Scientist: The target is a phage tail tube protein from Pseudomonas: MIHADIGSFDLENSRINDVLRGDGEITISFKSIRFKSNKHQVNEELNAIVRLSNVTSESATQHLGGGVEKSAELSGCPIDTVELASFENGTLNLQGYKKNTPWFCWEISALSITIEWGGNRATAT

The starting minibinder is: SEADRLFVEFNRLYQQAVAAGKVDNDLWLAFAQIEALYLSIKREAGKMDEERLRNVSSRVAAKPRDLIAYIKANR

Predicted starting complex, target first:
């Protein structure tokens, strides 16, 4: 049995299929994530649902090249191709883009984060 | 590193394209995305474990390679 939380997963080079917002919660559906510790197989890619509960802040910044940055509207999903990802201190940071968009840096802070994969679920704070 | 060398060359060619008025929206988007990725990795390299740094650096190096060829072909 694998003991895991969101920090156990590599979210980089993945895709976001859908984002739902409501009642202080954000739900992100990921495609092609992997366990960070790949002691068994390199290509075990998973679909997963990440649920951020009691969201305390959310921001998105576009990077337009040449040092130019702009705050972006927080509607829908700013990223579908995830190039960089980190999770620290209750903050999920996702960086990437969608087709025909520049680079986005998307940060979400929440009091509770759960991840569900392959019928399993784990909570991190 | 190879990623550093390739980004320097890509940036030089991009700036030449800017000066020549030959930057379309696709090239601009590619530059903005590659620049942000490259700079993010440069800033964070000391925090990455060896496997992550290798994987991400390989992706950074691969992206400008095709665009350098495209820019040179369209001079």
């Amino acid at each position: 049995m694998i003991h895991a939380d969101i920090g156990s997963f590599d979210l980089e080079n993945s895709r976001i299929n859908d984002v739902l917002r409501g009642d202080g919660e954000i739900t992100i559906s990921f495609k092609s994530i992997r366990f960070k510790s790949n002691k068994h197989q390199v290509n075990e890619e998973l679909n997963a649902i990440v649920r951020l509960s009691n969201v305390t802040s959310e921001s998105a910044t576009q990077h337009l090249g040449g040092g130019v940055e702009k705050s972006a509207e927080l509607s829908g999903c700013p990223i579908d191709t995830v190039e960089l990802a980190s999770f620290e201190n209750g903050t999920l940071n996702l960086q990437g883009y969608k087709k025909n968009t520049p680079w986005f840096c998307w940060e979400i802070s929440a009091l509770s984060i759960t991840i569900e994969w392959g019928g399993n679920r784990a909570t991190a704070t | 590193s190879e990623a550093d060398r390739l980004f320097v060359e890509f940036n030089r060619l991009y700036q030449q394209a800017v000066a020549a008025g030959k930057v379309d929206n696709d090239l601009w988007l590619a530059f903005a995305q590659i620049e942000a990725l490259y700079l993010s990795i440069k800033r964070e390299a000391g925090k990455m474990d060896e496997e992550r740094l290798r994987n991400v650096s390989s992706r950074v190096a691969a992206k400008p390679r095709d665009l350098i060829a495209y820019i040179k072909a369209n001079r």

All structures and binding outcomes here are computed predictions, untested by experiment.

If the binder gets F31L+Q33M, would you call it stronger or weaker?

Colleague: Weaker, by prediction. Binder Q33 lies against target Y97 and P102 and hydrogen-bonds to the T101 backbone, while binder F31 only grazes target G66. Methionine cannot replace that bond, which may matter, but the mutant cannot be placed reliably on the target.

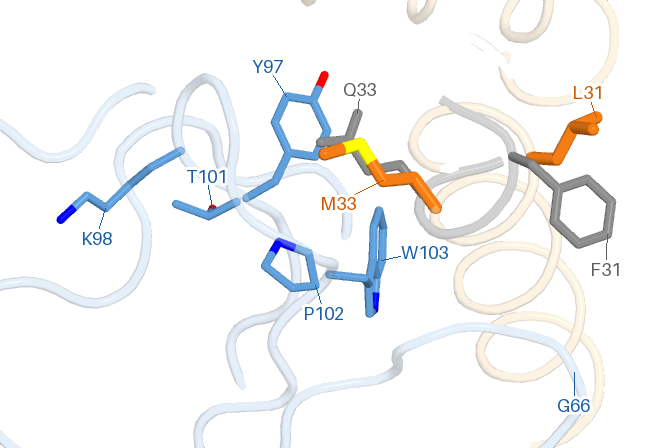
F31L+Q33M, with old side chains gray, new ones orange and target residues blue, including G66, Y97, T101 and P102. Each close-up shows one of several predicted models, with close polar atoms joined by dashes; some don't hold up in repeat predictions, and the text doesn't count them.

Scientist: Is I41K+R52A worth pursuing for binding?

Colleague: No, it is predicted to bind worse than the start. Binder I41 touches target L84, and binder R52 forms a salt bridge with target E12 and a hydrogen bond to the A85 backbone. The mutant's binding mode is uncertain, but losing arginine or putting a charge beside leucine could each hurt.

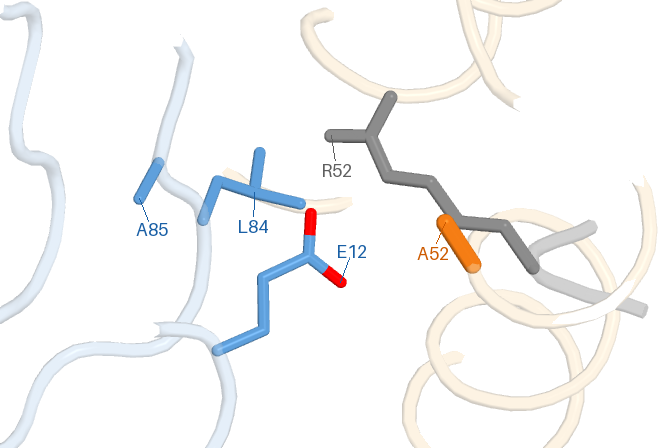
R52A beside target E12, L84 and A85.

Scientist: Is E35L+R59K predicted to improve on the start?

Colleague: No, it is a large step backward. Binder E35 hydrogen-bonds to the target's G66 backbone, and binder R59 engages both the charge and backbone of target E83. Leucine has no polar group and lysine offers fewer hydrogen bonds than arginine, though there is no dependable model of the mutant complex to check either explanation.

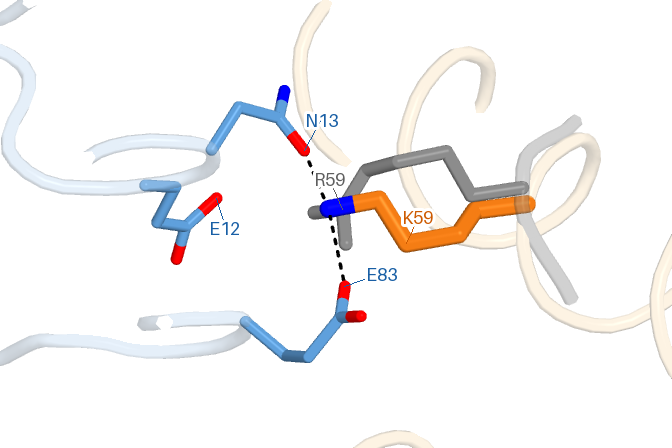
R59K beside target E12, N13 and E83.

Scientist: Would A36P+L37M make a stronger or weaker binder?

Colleague: Stronger, as modelled, so both changes carry forward. Both positions keep touching target W103, while the proline adds target H63 and position 37 shifts from target L84 to E83. Nearby, binder A32 gains contact with target P102 and a backbone-to-backbone hydrogen bond with W103, and binder Q33 bonds to the target's K98 backbone. Together, the changes may seat the binder's second helix more snugly.

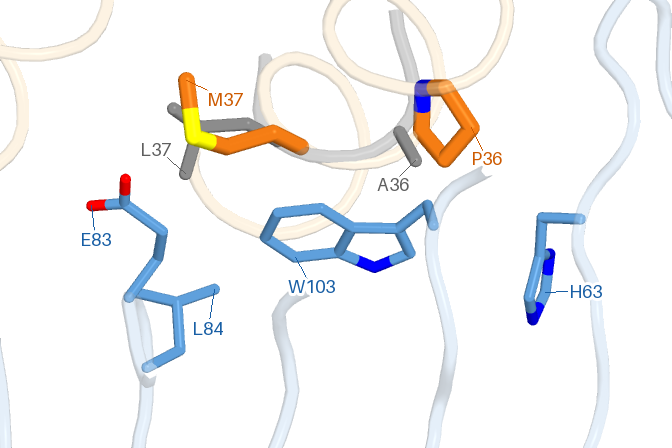
A36P+L37M with target H63, E83, L84 and W103.

Scientist: On that design, is Q33W worth pursuing?

Colleague: No, predicted binding is far worse. Tryptophan keeps the contacts with target Y97, T101 and P102 but drops the bond to K98, and binder E35 loses its contact with target G65. The bulky ring probably fits this loop less well than glutamine.

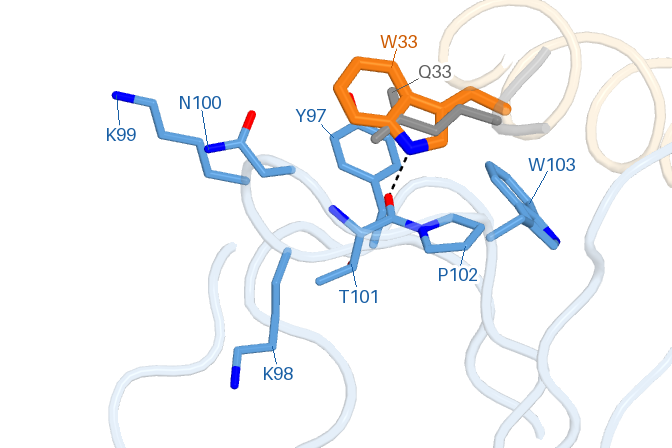
Q33W along the target stretch from Y97 to W103.

Scientist: Does A32R+R59H improve on the best design so far?

Colleague: No, it is a predicted step backward. Arginine at 32 bonds to the target's L64 backbone but gives up alanine's packing and backbone bond with target W103, and binder W28 parts from target L64. Histidine at 59 still hydrogen-bonds to target E83, without the salt bridge. Crowding and lost charge are both plausible causes.

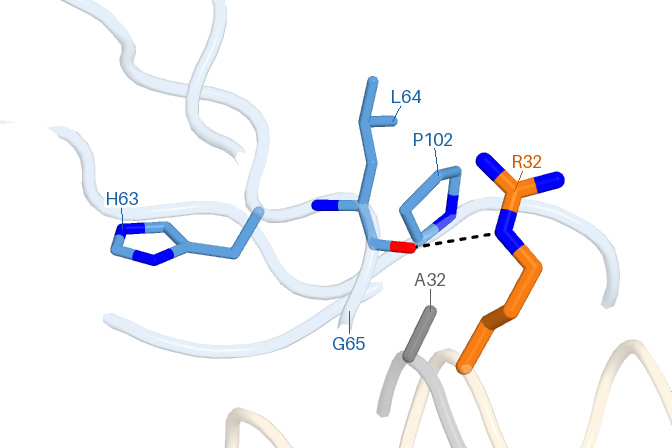
A32R with target H63, L64, G65 and P102.

Scientist: With F31E+R52I, is the binder stronger or weaker?

Colleague: Much weaker, the prediction says, and no reliable arrangement emerges. In the best design so far, binder F31 rests on target G65, and binder R52 holds target E12 and the A85 backbone. Isoleucine cannot make those polar links, though swapping a ring for a charge at 31 may also contribute.

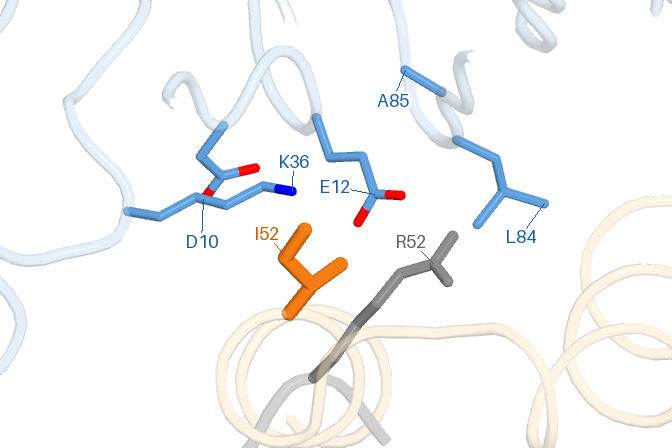
R52I near target E12, L84 and A85.

Scientist: Is the L29P mutant worth pursuing?

Colleague: No, it is expected to bind worse. Leucine sits against target N100, T101 and P102, whereas proline makes no lasting contact. Binder W28 and F31 also lose hold of target L64 and G65, suggesting that proline disturbs this part of the helix.

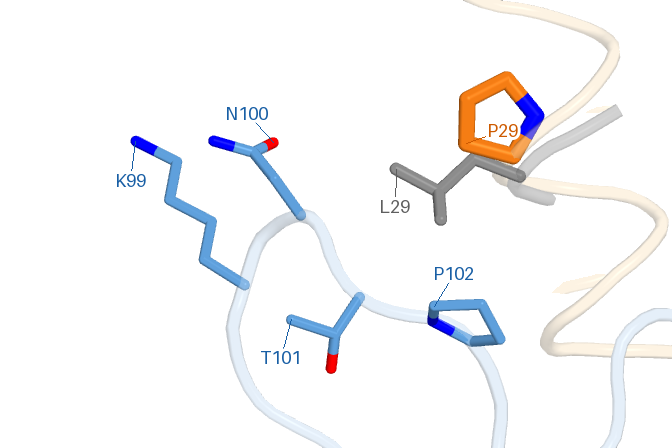
L29P beside the target loop from K99 to P102.

Scientist: Is A32W+Q33H predicted to be an improvement?

Colleague: No, it falls far behind. Tryptophan at 32 reaches target T101 but loses the backbone bond with W103, and histidine at 33 lets go of target K98 and P102. As with arginine, a large residue at 32 may hold the backbones apart, although neither mutant isolates that change.

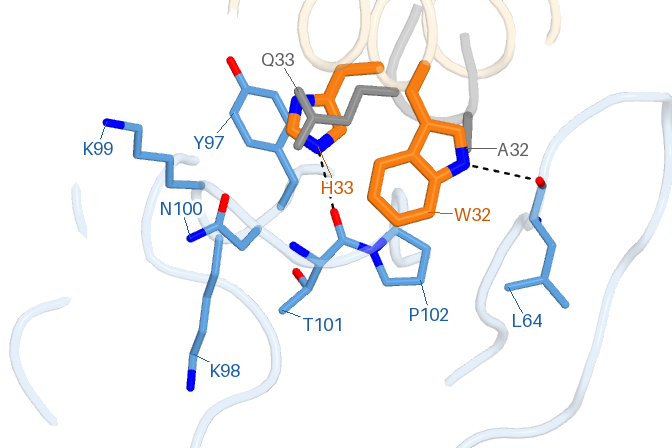
A32W+Q33H with target L64, Y97, K98, T101 and P102.

Scientist: Would you call W28T stronger or weaker?

Colleague: Neither; predicted binding is comparable, and tryptophan stays. Threonine gives up the packing and backbone hydrogen bond with target L64, and binder M37 slips off target E83. Those tryptophan contacts apparently add little, despite the size of the side chain.

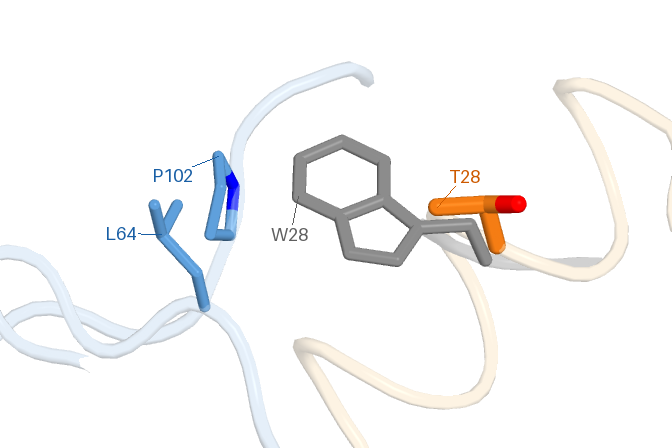
W28T near target L64 and P102.

Scientist: Is L67G worth pursuing for binding?

Colleague: Yes, it is predicted to bind far better and becomes the best design so far. Position 67 is in the binder's third helix, and neither leucine nor glycine has a persistent contact with the target. The contacts do not explain the gain; an effect on how the binder's helices settle is only a guess.

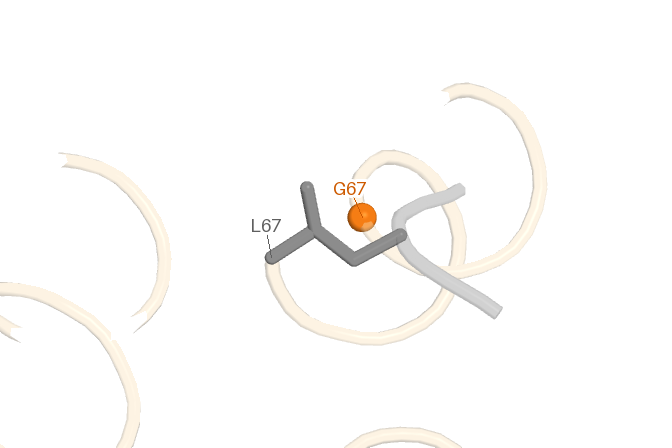
L67G, with no target residue close enough to be drawn.

Scientist: With that glycine kept, is Q33K+E35M an improvement?

Colleague: No, a large predicted setback. Binder Q33 now bonds to the backbone of target K98, K99 and T101, and lysine misses T101. Methionine at 35 abandons target G65 and G66. Both target loops offer backbone groups, which the original amide and carboxylate seem better suited to meet.

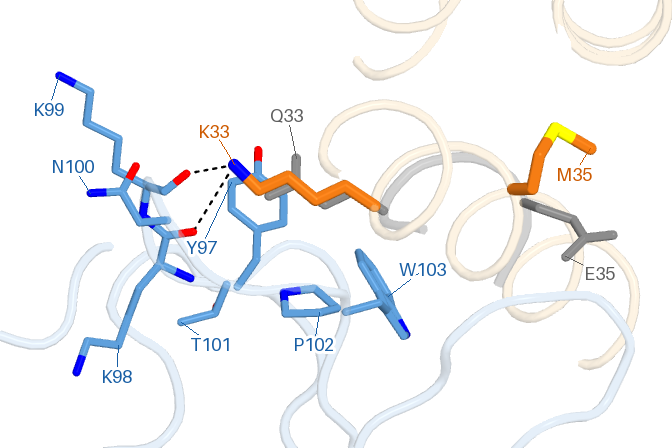
Q33K+E35M with the target stretch from Y97 to W103.

Scientist: Does S40N give a stronger or weaker binder?

Colleague: Weaker, as computed. Serine hydrogen-bonds to target Q95, while asparagine merely leans against it. Asparagine is polar too, so the likely problem is that its longer side chain misplaces the bonding atoms.

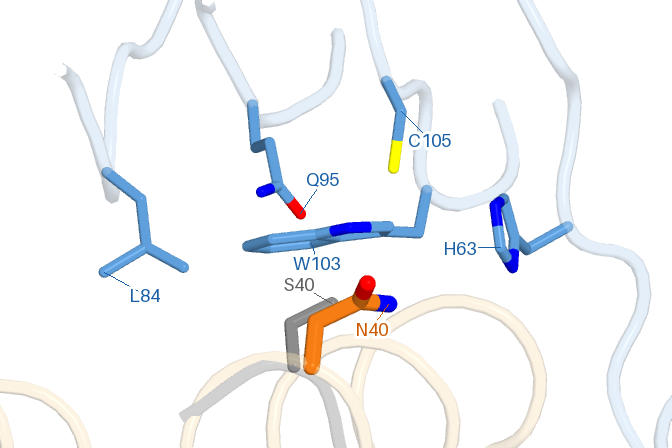
S40N among target H63, L84, Q95 and W103.

Scientist: Is there reason to pursue M37I?

Colleague: No, it is modelled to bind far worse. Isoleucine keeps target W103 but loses E83. Binder A32 also loses its backbone bond with target W103, and binder Q33 its bonds to target K98 and K99. A side chain branched close to the backbone may shift the helix where flexible methionine fits.

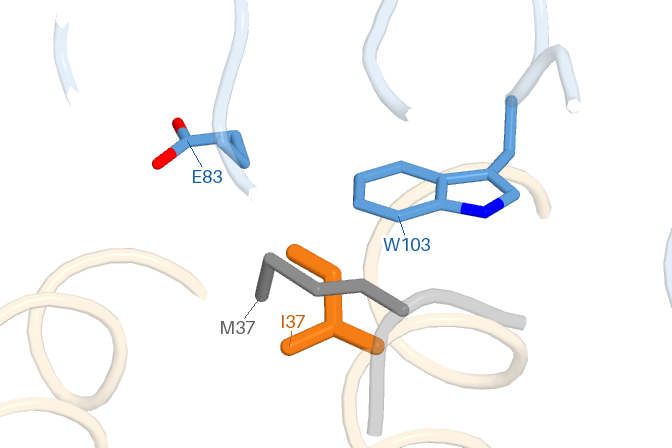
M37I with target E83 and W103.

Scientist: Is A32T+P64E predicted to beat the best design so far?

Colleague: Yes, it is an improvement, and both changes are kept. Threonine preserves alanine's contacts with target L64, P102 and W103, and position 64 has no regular target contact before or after. Binder K63 trades packing against target Y97 for a hydrogen bond to it and a salt bridge with E83. Binder R52 adds packing with target E12, while binder Q33 releases target K99. Removing proline may steady the third helix, but the credit cannot be divided.

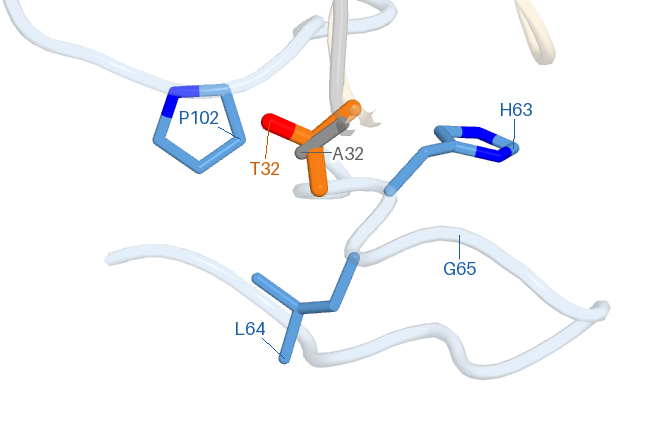
A32T with target H63, L64, G65 and P102.

Scientist: If P36M+K63F is made, is the result stronger or weaker?

Colleague: Much weaker, by prediction. Methionine still touches target H63 and W103, but phenylalanine replaces lysine's polar bonds to target E83 and Y97 with simple packing. Binder T32 loses its backbone-to-backbone bond with target W103, though another hydrogen bond forms there, and binder Q33 loses target T101 and P102. Either change could be responsible.

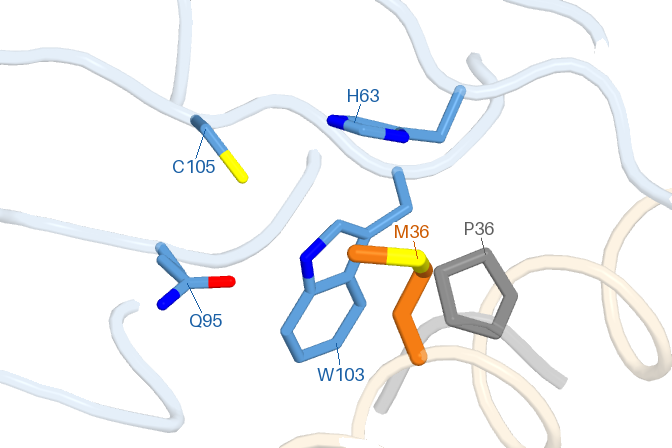
P36M near target H63, Q95 and W103.

Scientist: Is P36A+M37F worth pursuing?

Colleague: Not for binding, which is predicted to be about the same, so neither is adopted. Alanine retains target H63 and W103, and phenylalanine adds target L84 to E83 and W103. That extra packing may offset losses that include binder T32's backbone bond with target W103 and binder I41's contact with target L84.

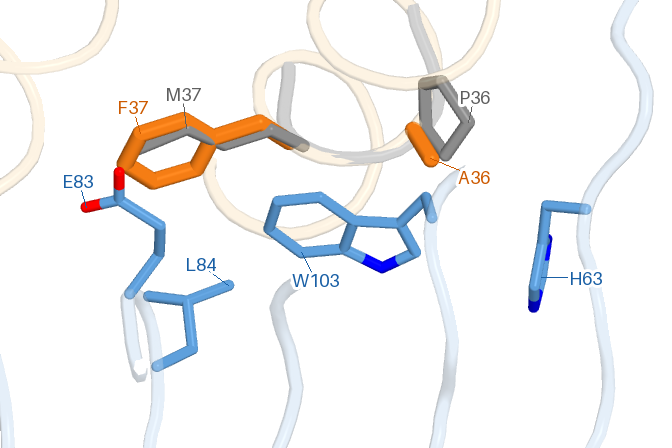
P36A+M37F with target H63, E83, L84 and W103.

Scientist: Is W28F+I41F a predicted improvement?

Colleague: No, it is roughly equal and is set aside. Position 28 goes from resting on target P102 to skimming L64, and position 41 keeps only a faint touch on target L84. Binder K63 also loses its polar bonds to target E83 and Y97, so those may be dispensable, or balanced by new packing on Y97 and P102.

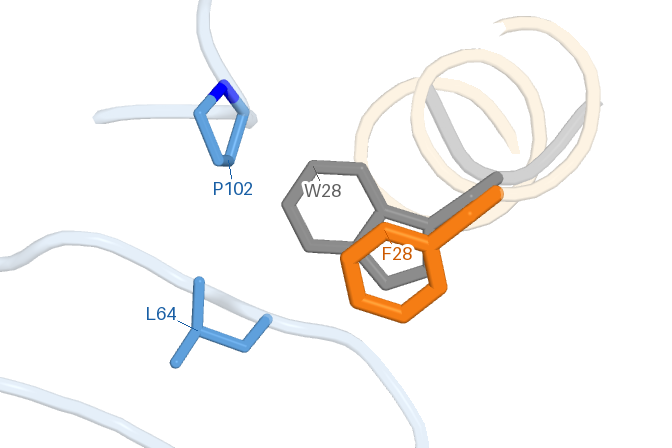
W28F near target L64 and P102.

Scientist: Would M37I+R59H be stronger or weaker?

Colleague: Far weaker, in the prediction, with no trustworthy placement on the target. Binder M37 and R59 both meet target E83, so the pair alters that site from both helices. M37I alone was already very costly on an earlier design, leaving histidine's share unclear.

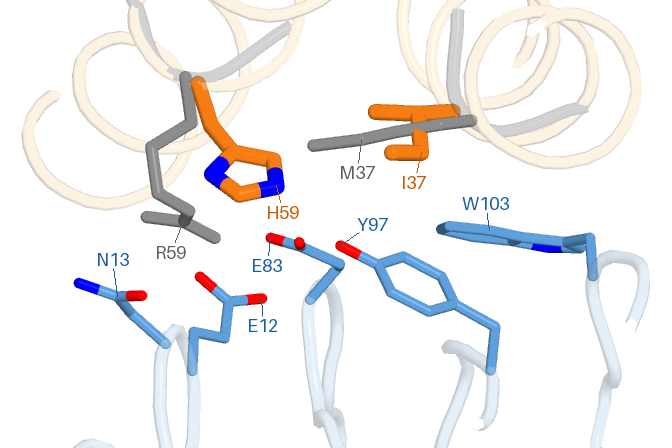
M37I+R59H laid onto the earlier design's pose, with target N13, E83 and W103.

Scientist: Which design is best overall?

Colleague: The one carrying A32T+A36P+L37M+P64E+L67G, which has a confidently modelled interface and is predicted to bind far better than the start.

Its sequence is: SEADRLFVEFNRLYQQAVAAGKVDNDLWLAFTQIEPMYLSIKREAGKMDEERLRNVSSRVAAKERDGIAYIKANR

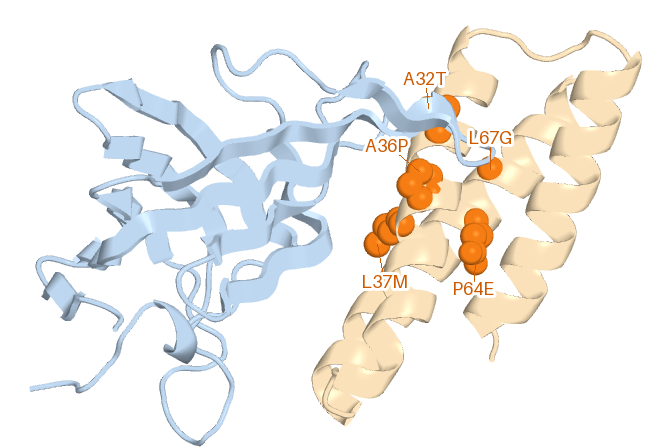
The whole final complex, with the target pale blue, the binder pale orange and side chains that differ from the start as orange spheres.

Scientist: What does this target want from a binder?

Colleague: The predictions favor a second helix lying close against target H63 to G66 and Y97 to W103. On the binder, that means leucine at 29, a small residue at 32 that lets the backbones meet, glutamine at 33 and glutamate at 35 for the loop backbones, and serine at 40 for target Q95. Binder 36 and 37 cover target W103 with nonpolar side chains, either proline with methionine or, about equally, alanine with phenylalanine.

On the third helix, they favor arginines at 52 and 59 facing target E12 and E83, with support from binder K63, though that evidence comes from paired changes. Away from the contacts, they favor glycine at 67 and, together with threonine at 32, glutamate at 64. Binder position 28 is tolerant, and 41 appears to accept another hydrophobic residue.

The predictions argue against proline at 29, tryptophan at 33, isoleucine at 37 and asparagine at 40. With less certainty, they also disfavor bulk at 32, nonpolar residues at 35 and replacing either arginine.